The target is heme oxygenase from an unclassified Rhizobium.

Target sequence: MFGSISSYEKYLTATLASRVELEAILEASQIDALVPNWTRRKIVPQLLEDVRDLGGNNVMSPAVVNASVSMPAILGTLYVVEGSGLGAGILINRAAKLGLSGSLGARHLAQQVYNLRSWRTILNIIETTWIDDEDCCNQAAIAAFGVFESNYRRLFGNAG

Starting binder sequence: MSRLDALYLRVGKVLIDVYDEAEENGDEAIKEFLEEFIKMLLGSAPRDNDEYSEETRKRKREIKERIEEYMKR

In silico complex, binder last:
Amino acid sequence: MFGSISSYEKYLTATLASRVELEAILEASQIDALVPNWTRRKIVPQLLEDVRDLGGNNVMSPAVVNASVSMPAILGTLYVVEGSGLGAGILINRAAKLGLSGSLGARHLAQQVYNLRSWRTILNIIETTWIDDEDCCNQAAIAAFGVFESNYRRLFGNAG
Amino acid sequence: MSRLDALYLRVGKVLIDVYDEAEENGDEAIKEFLEEFIKMLLGSAPRDNDEYSEETRKRKREIKERIEEYMKR
């Protein structure tokens, strides 16, 4: 994925599509009341600038979100969304080998590295927030992973 | 079993299944994608938080062993 600028552009596209959908799901409820500094944890704005840096178009499919997203679903989705950034420190070094950085083409990775400082806070919120449906939480996490998988398969894999 | 344990095991199981399918099919790009999420599993594994049943310990060990195998490749 990070072997060339062309492969990195596909990575950006897949990640952007995934985050647009998942951040819209999280924002369908009052996520900023649950998660401190939620605005800084969103990376869609940084991904859009990274695509622009590489000469790409900012083409986004509108996210389709049902009117109701339950707290269990929020927590499961949040687990995968925030957890997906744990590799950012390694990825930003790989991006640097392409001449990219937190100020050129890899802004979202620099933001994710910064956000890792509060990963324990996110885990604590997920663990301690009251919910009445643990299976819904687990299913939402699986579905959130599925959003990433589907987009990466579409851009890189033999699409099923 | 705690909420974090359940999330780890459920997402971990799916990730391993997808990785095994990608390895069987020779889909190297999907395997590289999954390496990103392997870091998620390593960073989110609960520590010293709950009583672990024997079944839970076995499942966590299996996931950890598969992750370590993937990291060597």
């Amino acid at each position: 994925m990070f072997g060339s600028i062309s492969s990195y552009e596909k990575y950006l596209t897949a990640t952007l599509a995934s985050r647009v959908e998942l951040e819209a799901i999280l924002e369908a409820s009052q996520i900023d009341a649950l998660v401190p500094n939620w605005t800084r944890r969103k990376i869609v704005p940084q991904l859009l600038e990274d695509v622009r840096d590489l000469g790409g178009n900012n083409v986004m499919s509108p996210a389709v979100v049902n009117a109701s997203v339950s707290m269990p679903a929020i927590l499961g989705t949040l687990y995968v969304v925030e957890g997906s950034g744990l590799g950012a420190g390694i990825l930003i070094n790989r991006a640097a080998k392409l001449g990219l950085s937190g100020s050129l083409g890899a802004r979202h990775l620099a933001q994710q590295v910064y956000n890792l400082r509060s990963w324990r806070t996110i885990l604590n919120i997920i663990e301690t927030t009251w919910i009445d449906d643990e299976d819904c939480c687990n299913q939402a996490a699986i579905a959130a992973f599925g959003v990433f998988e589907s987009n990466y398969r579409r851009l890189f894999g033999n699409a099923g | 079993m705690s909420r974090l344990d359940a999330l780890y095991l459920r997402v971990g199981k799916v990730l391993i299944d997808v990785y095994d399918e990608a390895e069987e099919n020779g889909d190297e790009a999907i395997k590289e994608f999954l390496e990103e999420f392997i870091k998620m599993l390593l960073g989110s594994a609960p520590r010293d938080n709950d009583e672990y049943s024997e079944e839970t310990r076995k499942r966590k060990r299996e996931i950890k062993e598969r992750i370590e195998e993937y990291m060597k490749r």

All structures, and all gains, losses and ties in binding, are computed rather than measured.

The first mutant is L7V/L34R. Binder L7, in helix 1, rests against target Y79 and C137, and binder L34, in helix 2, against target F145. This variant has lower predicted affinity than the starting design, which remains the running best. V7 keeps only target Y79, and R34 finds no stable partner. Either mutation could cost hydrophobic contact.

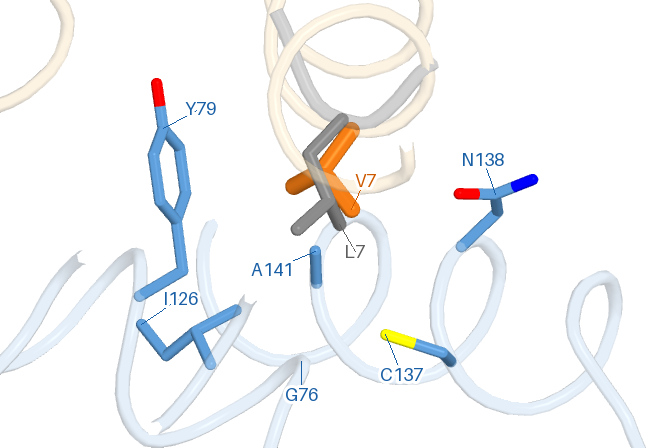
L7V near target Y79 and C137, with the old side chain gray, the new one orange and target residues blue. Here and below, any dashes link polar atoms that lie close in one sampled model; the discussion ignores those that don't recur across predictions.

In F33R/G43M, both sites lie in helix 2. Binder F33 contacts target M1, F145, F148, E149 and Y152, while G43 only grazes target W119. The predicted effect on binding is neutral. R33 loses target F145 and E149 but hydrogen-bonds to Y152, and M43 reaches target L86. Gains and losses may cancel; neither mutation is kept.

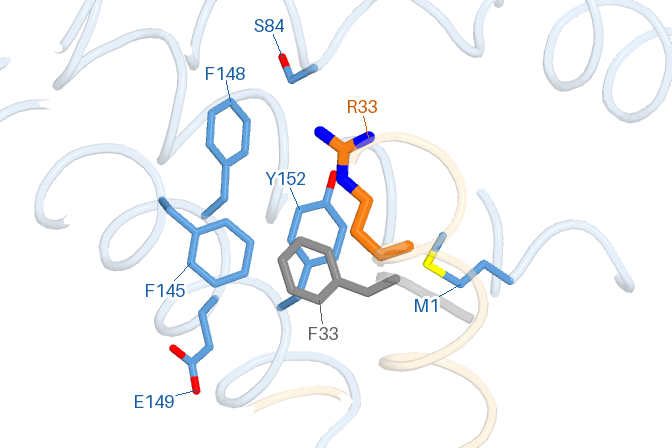
F33R with target M1, F145, F148, E149 and Y152.

L7N/Y8V replaces the leucine against target Y79 and C137 and a tyrosine that brushes Y79. When these mutations enter the binder, predicted affinity falls. N7 trades target C137 for a hydrogen bond to N138, V8 remains marginal, and binder V11 loses target Y79. The polar bond may be poor compensation for leucine's nonpolar packing.

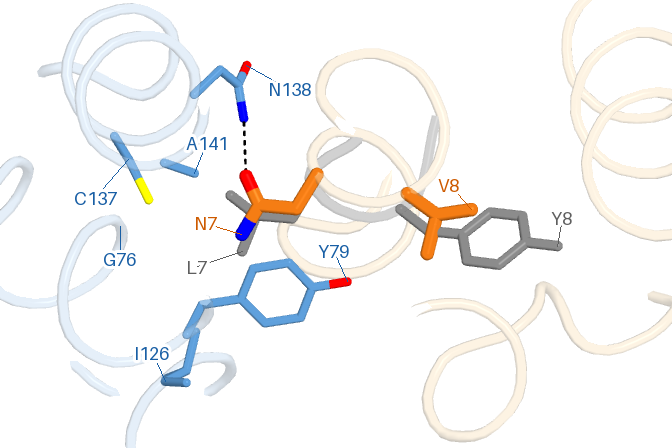
L7N and Y8V near target Y79, C137 and N138.

L7E/E21L alters the same leucine and, further along helix 1, a glutamate salt-bridged to target R153. The variant's predicted affinity is far below that of the running best. No reliable bound arrangement emerges, so new contacts cannot be assigned. Burying a carboxylate at position 7 is a plausible cause, although the salt bridge is also removed.

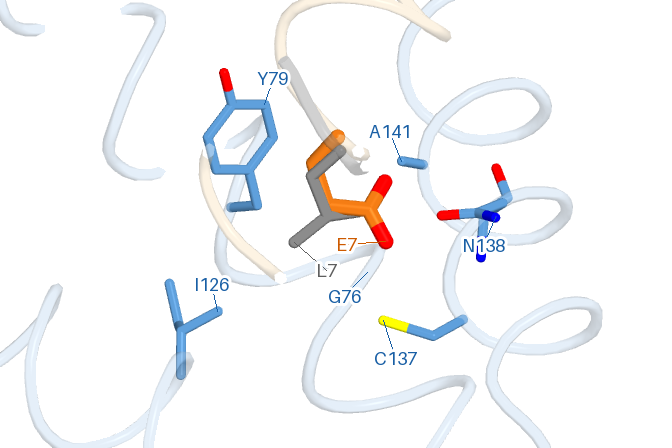
L7E with target Y79, I126, C137 and A141.

In R10A/G43D, binder R10 of helix 1 starts out salt-bridged to target D135 and lying against N138 and I142; G43 skims target W119. The computed effect on binding is positive, and this mutant becomes the running best. A10 retains only target I142. D43 contacts target L86, hydrogen-bonds to W119, and forms a salt bridge and a backbone hydrogen bond with R120. This polar network may outweigh the lost bridge, though neither mutation is tested alone.

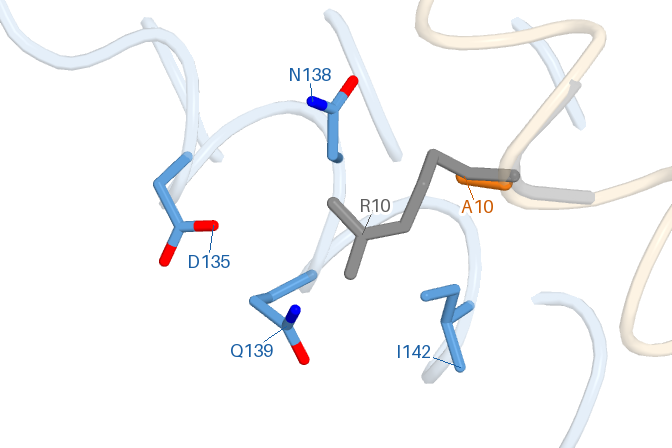
R10A with target D135, N138 and I142.

L7W/E32I changes the leucine on target Y79 and C137 and a helix 2 glutamate that hydrogen-bonds to the backbone of target M1. With these in the binder, predicted affinity drops sharply. W7 additionally touches target L75, G76, I126 and N138, while I32 stays against M1 without the bond. Binder R3 loses its hydrogen bond to target E127 and binder L4 loses target I126, suggesting that the bulky indole displaces its neighbors.

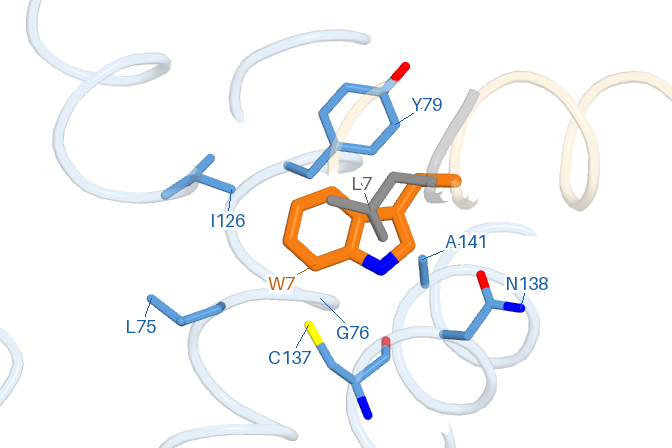
L7W among target L75, G76, Y79, I126, C137 and N138.

V11M/E32N acts on a helix 1 valine lying against target Y79 and A141, and again on the glutamate bonded to target M1. The variant is similar to the running best in predicted affinity and is not retained. M11 adds target V80 and F145, N32 lacks the backbone bond, and binder D43 loses target L86, its W119 bond and its R120 salt bridge. The extra packing may offset these losses.

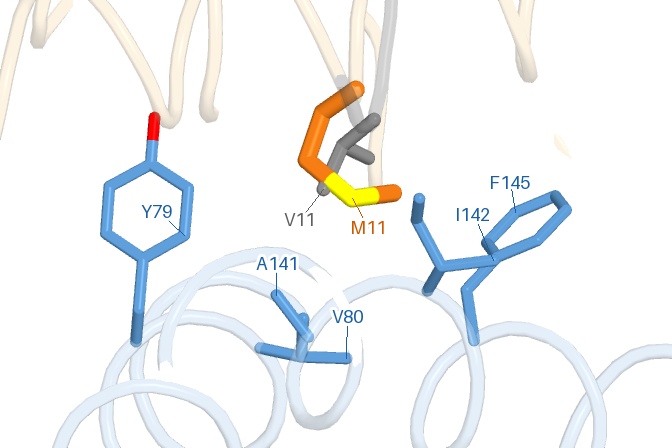
V11M with target Y79, V80, A141 and F145.

L7N/L41F combines the asparagine substitution at the Y79 and C137 site of the target with a change to a helix 2 leucine at the fringe of Y79. The predicted effect on binding is negative. F41 settles against target Y79 and G83, and N7 again exchanges C137 for a bond to N138. Binder D43 loses target L86 and W119. A second decline with N7 suggests that this site prefers a nonpolar side chain.

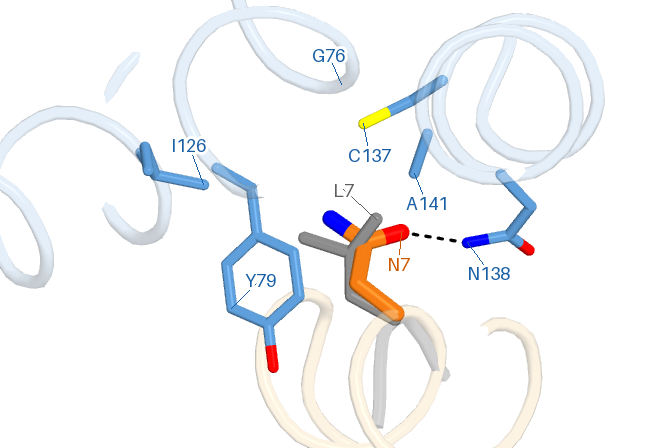
L7N near target Y79, C137 and N138.

E21M/E35V removes the glutamates salt-bridged to target R153 and, from helix 2, to target R94. When the binder takes these mutations, predicted affinity holds, and the running best stands. M21 and V35 make only glancing contact with target R153 and I90, respectively. The bridges probably contribute little, as is common where water competes for charged groups.

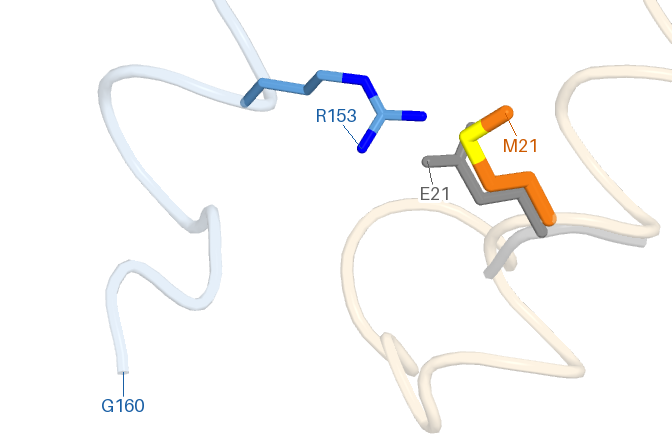
E21M beside target R153.

F33V/F37G replaces two aromatic residues of helix 2. Binder F33 now touches target M1, F148, E149 and Y152, and F37 touches target V80, S84, F145 and F148. This variant has lower predicted affinity than the running best. V33 keeps target M1 and Y152, while G37 has no lasting contact. Removing the rings probably leaves the aromatic patch underfilled, and glycine may also destabilize the helix.

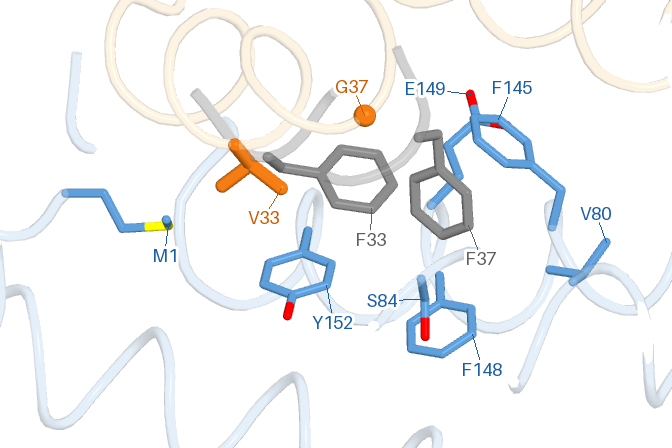
F33V and F37G with target V80, S84, F145, F148 and Y152.

F33M/K39I changes the same F33 and a helix 2 lysine lying along target L86, G87 and I90. The modelled effect on binding is positive, and both mutations join R10A/G43D in the running best. M33 contacts target E149 and Y152, and I39 contacts target L86 and G87. Both touch less than before, so the contacts do not explain the gain. Isoleucine may suit the nonpolar surface better than lysine, but its contribution is not isolated.

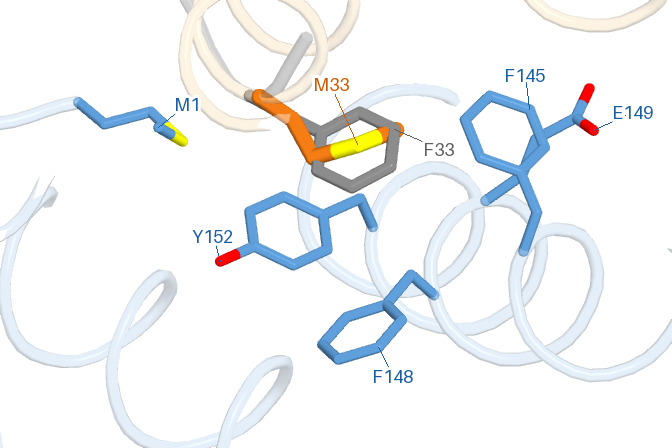
F33M with target F145, F148, E149 and Y152.

In V18A/E36Q, the helix 1 valine lies against target E149 and the helix 2 glutamate against target L91. With these substitutions in the binder, predicted affinity is essentially unchanged, and neither is kept. A18 touches target F145 instead, and Q36 stays on L91. That contact apparently does not need a charge.

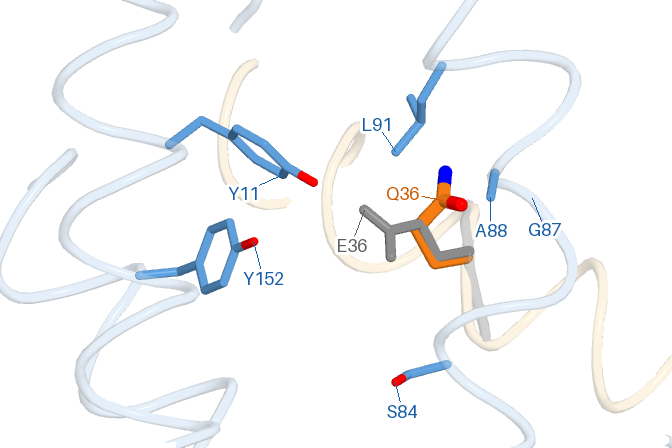
E36Q near target S84, G87 and L91.

L34Q/E36Q pairs the same glutamate mutation, at target L91, with replacement of the leucine on target F145. The variant's predicted affinity is lower than that of the running best. Both glutamines preserve the contacts, which therefore offer no explanation. Because E36Q was tolerated alongside V18A, suspicion falls on L34Q, whose amide may be a poorer partner for a phenyl ring.

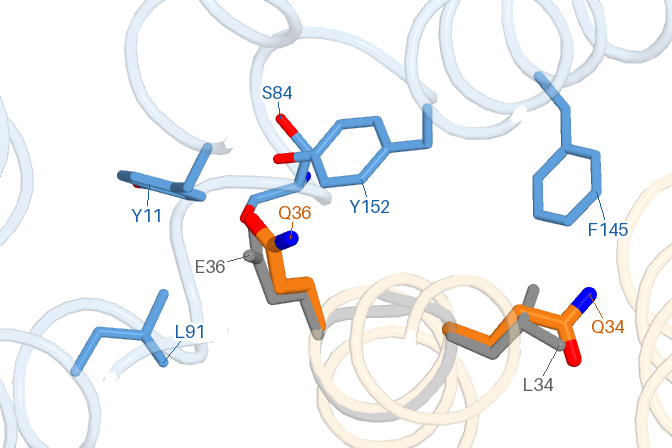
E36Q and L34Q with target L91 and F145.

V14A/V18A shortens two helix 1 valines, the first on target I142 and F145 and the second on target E149. The predicted effect on binding is neutral, leaving the running best in place. Both alanines touch target F145, and A18 keeps E149, but A14 loses I142. This stretch seems to need little side-chain bulk.

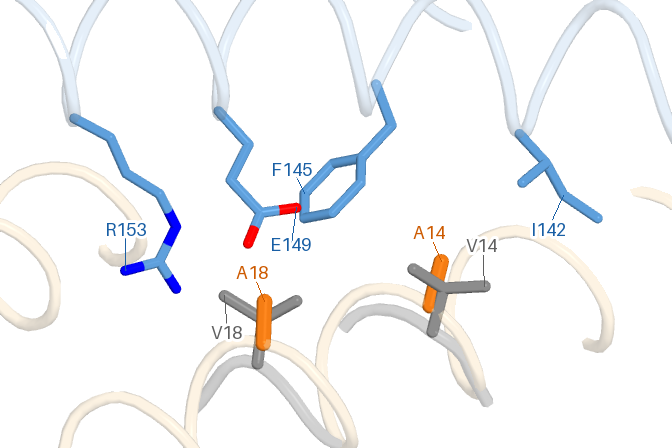
V18A and V14A with target I142, F145 and E149.

V14A/R47G alters the valine on target I142 and F145 together with a loop arginine that has no persistent target contact. When both are placed in the binder, predicted affinity stays level, and they are set aside. A14 again keeps only target F145, and G47 remains uninvolved. The contact with I142 from this position appears dispensable.

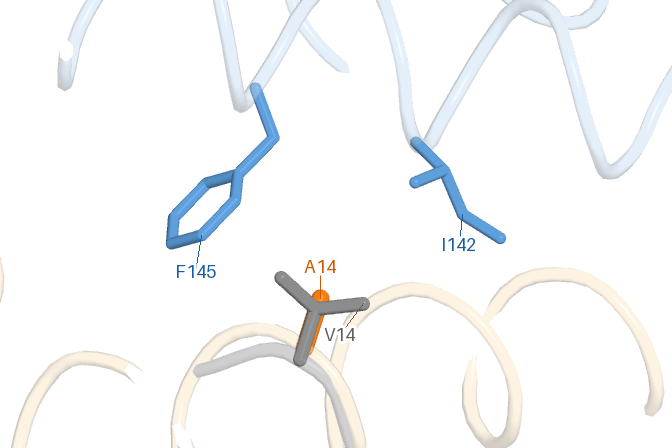
V14A with target I142 and F145.

E36Q/S44T involves the glutamate on target L91 and a helix 2 serine that now only brushes target Y79. The variant matches the running best in predicted affinity and is not carried forward. Q36 keeps target L91, while T44 hydrogen-bonds to Y79 and touches L123. The new bond may merely replace one made with water.

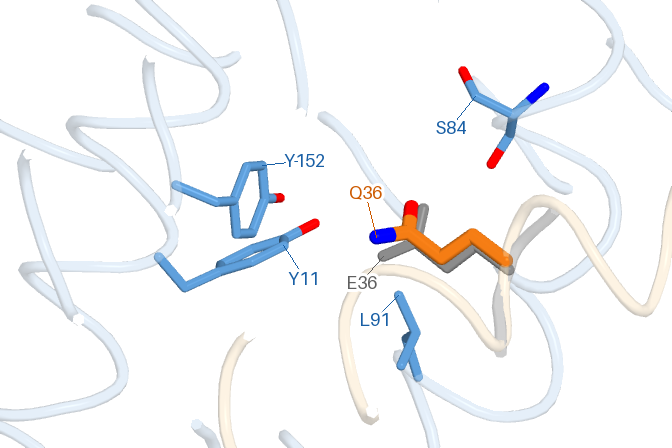
E36Q with target Y11, S84, L91 and Y152.

L4A/L41N replaces a helix 1 leucine nestled against target L123, I126 and E127, and the leucine at the edge of target Y79. The computed effect on binding is strongly negative. A4 loses its packing and makes only a backbone hydrogen bond with target E127, while N41 has no stable contact. Binder M40 and D43 both lose target W119. Loss of a hydrophobic anchor at position 4 is a likely cause, although N41 may also disturb helix 2.

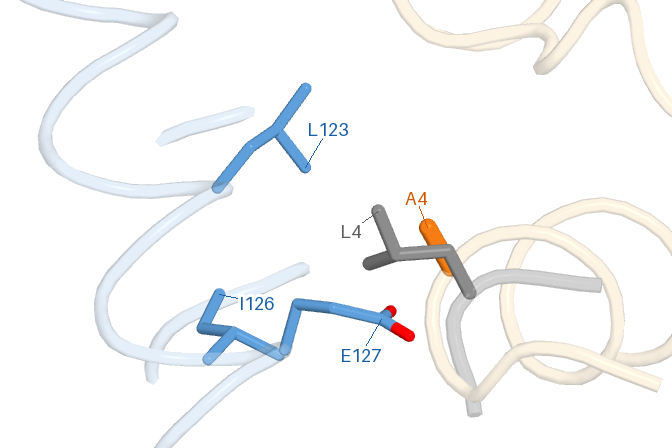
L4A with target L123, I126 and E127.

The best design overall carries R10A/F33M/K39I/G43D and is predicted to bind far better than the start, with a confidently modelled interface.

Final binder sequence: MSRLDALYLAVGKVLIDVYDEAEENGDEAIKEMLEEFIIMLLDSAPRDNDEYSEETRKRKREIKERIEEYMKR

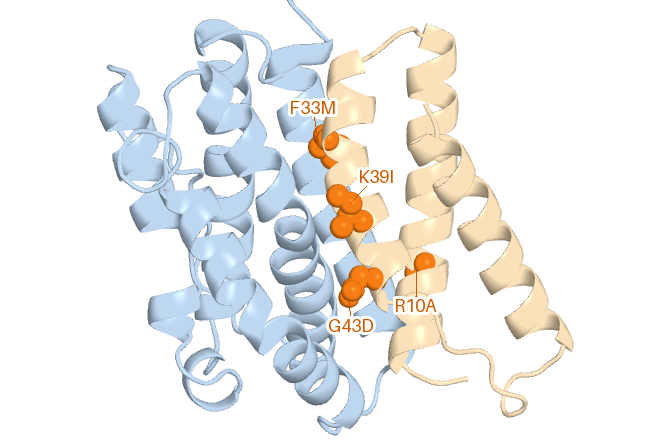
The final complex, with the target pale blue, the binder pale orange and side chains that differ from the start as orange spheres.

The predictions favor two helices presenting well-fitted hydrophobic side chains, with polar contacts alongside. Because mutations come in pairs, individual preferences remain inferences. In binder helix 1, leucine is favored at position 4, against target L123 and I126, and at position 7, against target Y79 and C137. Every mutant with a smaller, larger, polar or charged residue at 7 fares worse. Binder R3, never varied, bonds to the nearby target backbone and pairs with E134.

In helix 2, the predictions favor L34 and F37 on the aromatic patch around target F145 and F148. They also favor methionine at 33, against target Y152, together with isoleucine at 39, against target L86. An aspartate at 43, engaging target W119 and R120, is favored in combination with alanine at 10.

Binder positions 14 and 18 tolerate alanine, 36 tolerates glutamine, and the salt bridges from 21 and 35 appear optional. The changes to avoid are shrinking the hydrophobic anchors at 4, 7 and 37, putting polar groups at 7 or 34, and overfilling position 7, where added contacts accompany much weaker predicted binding.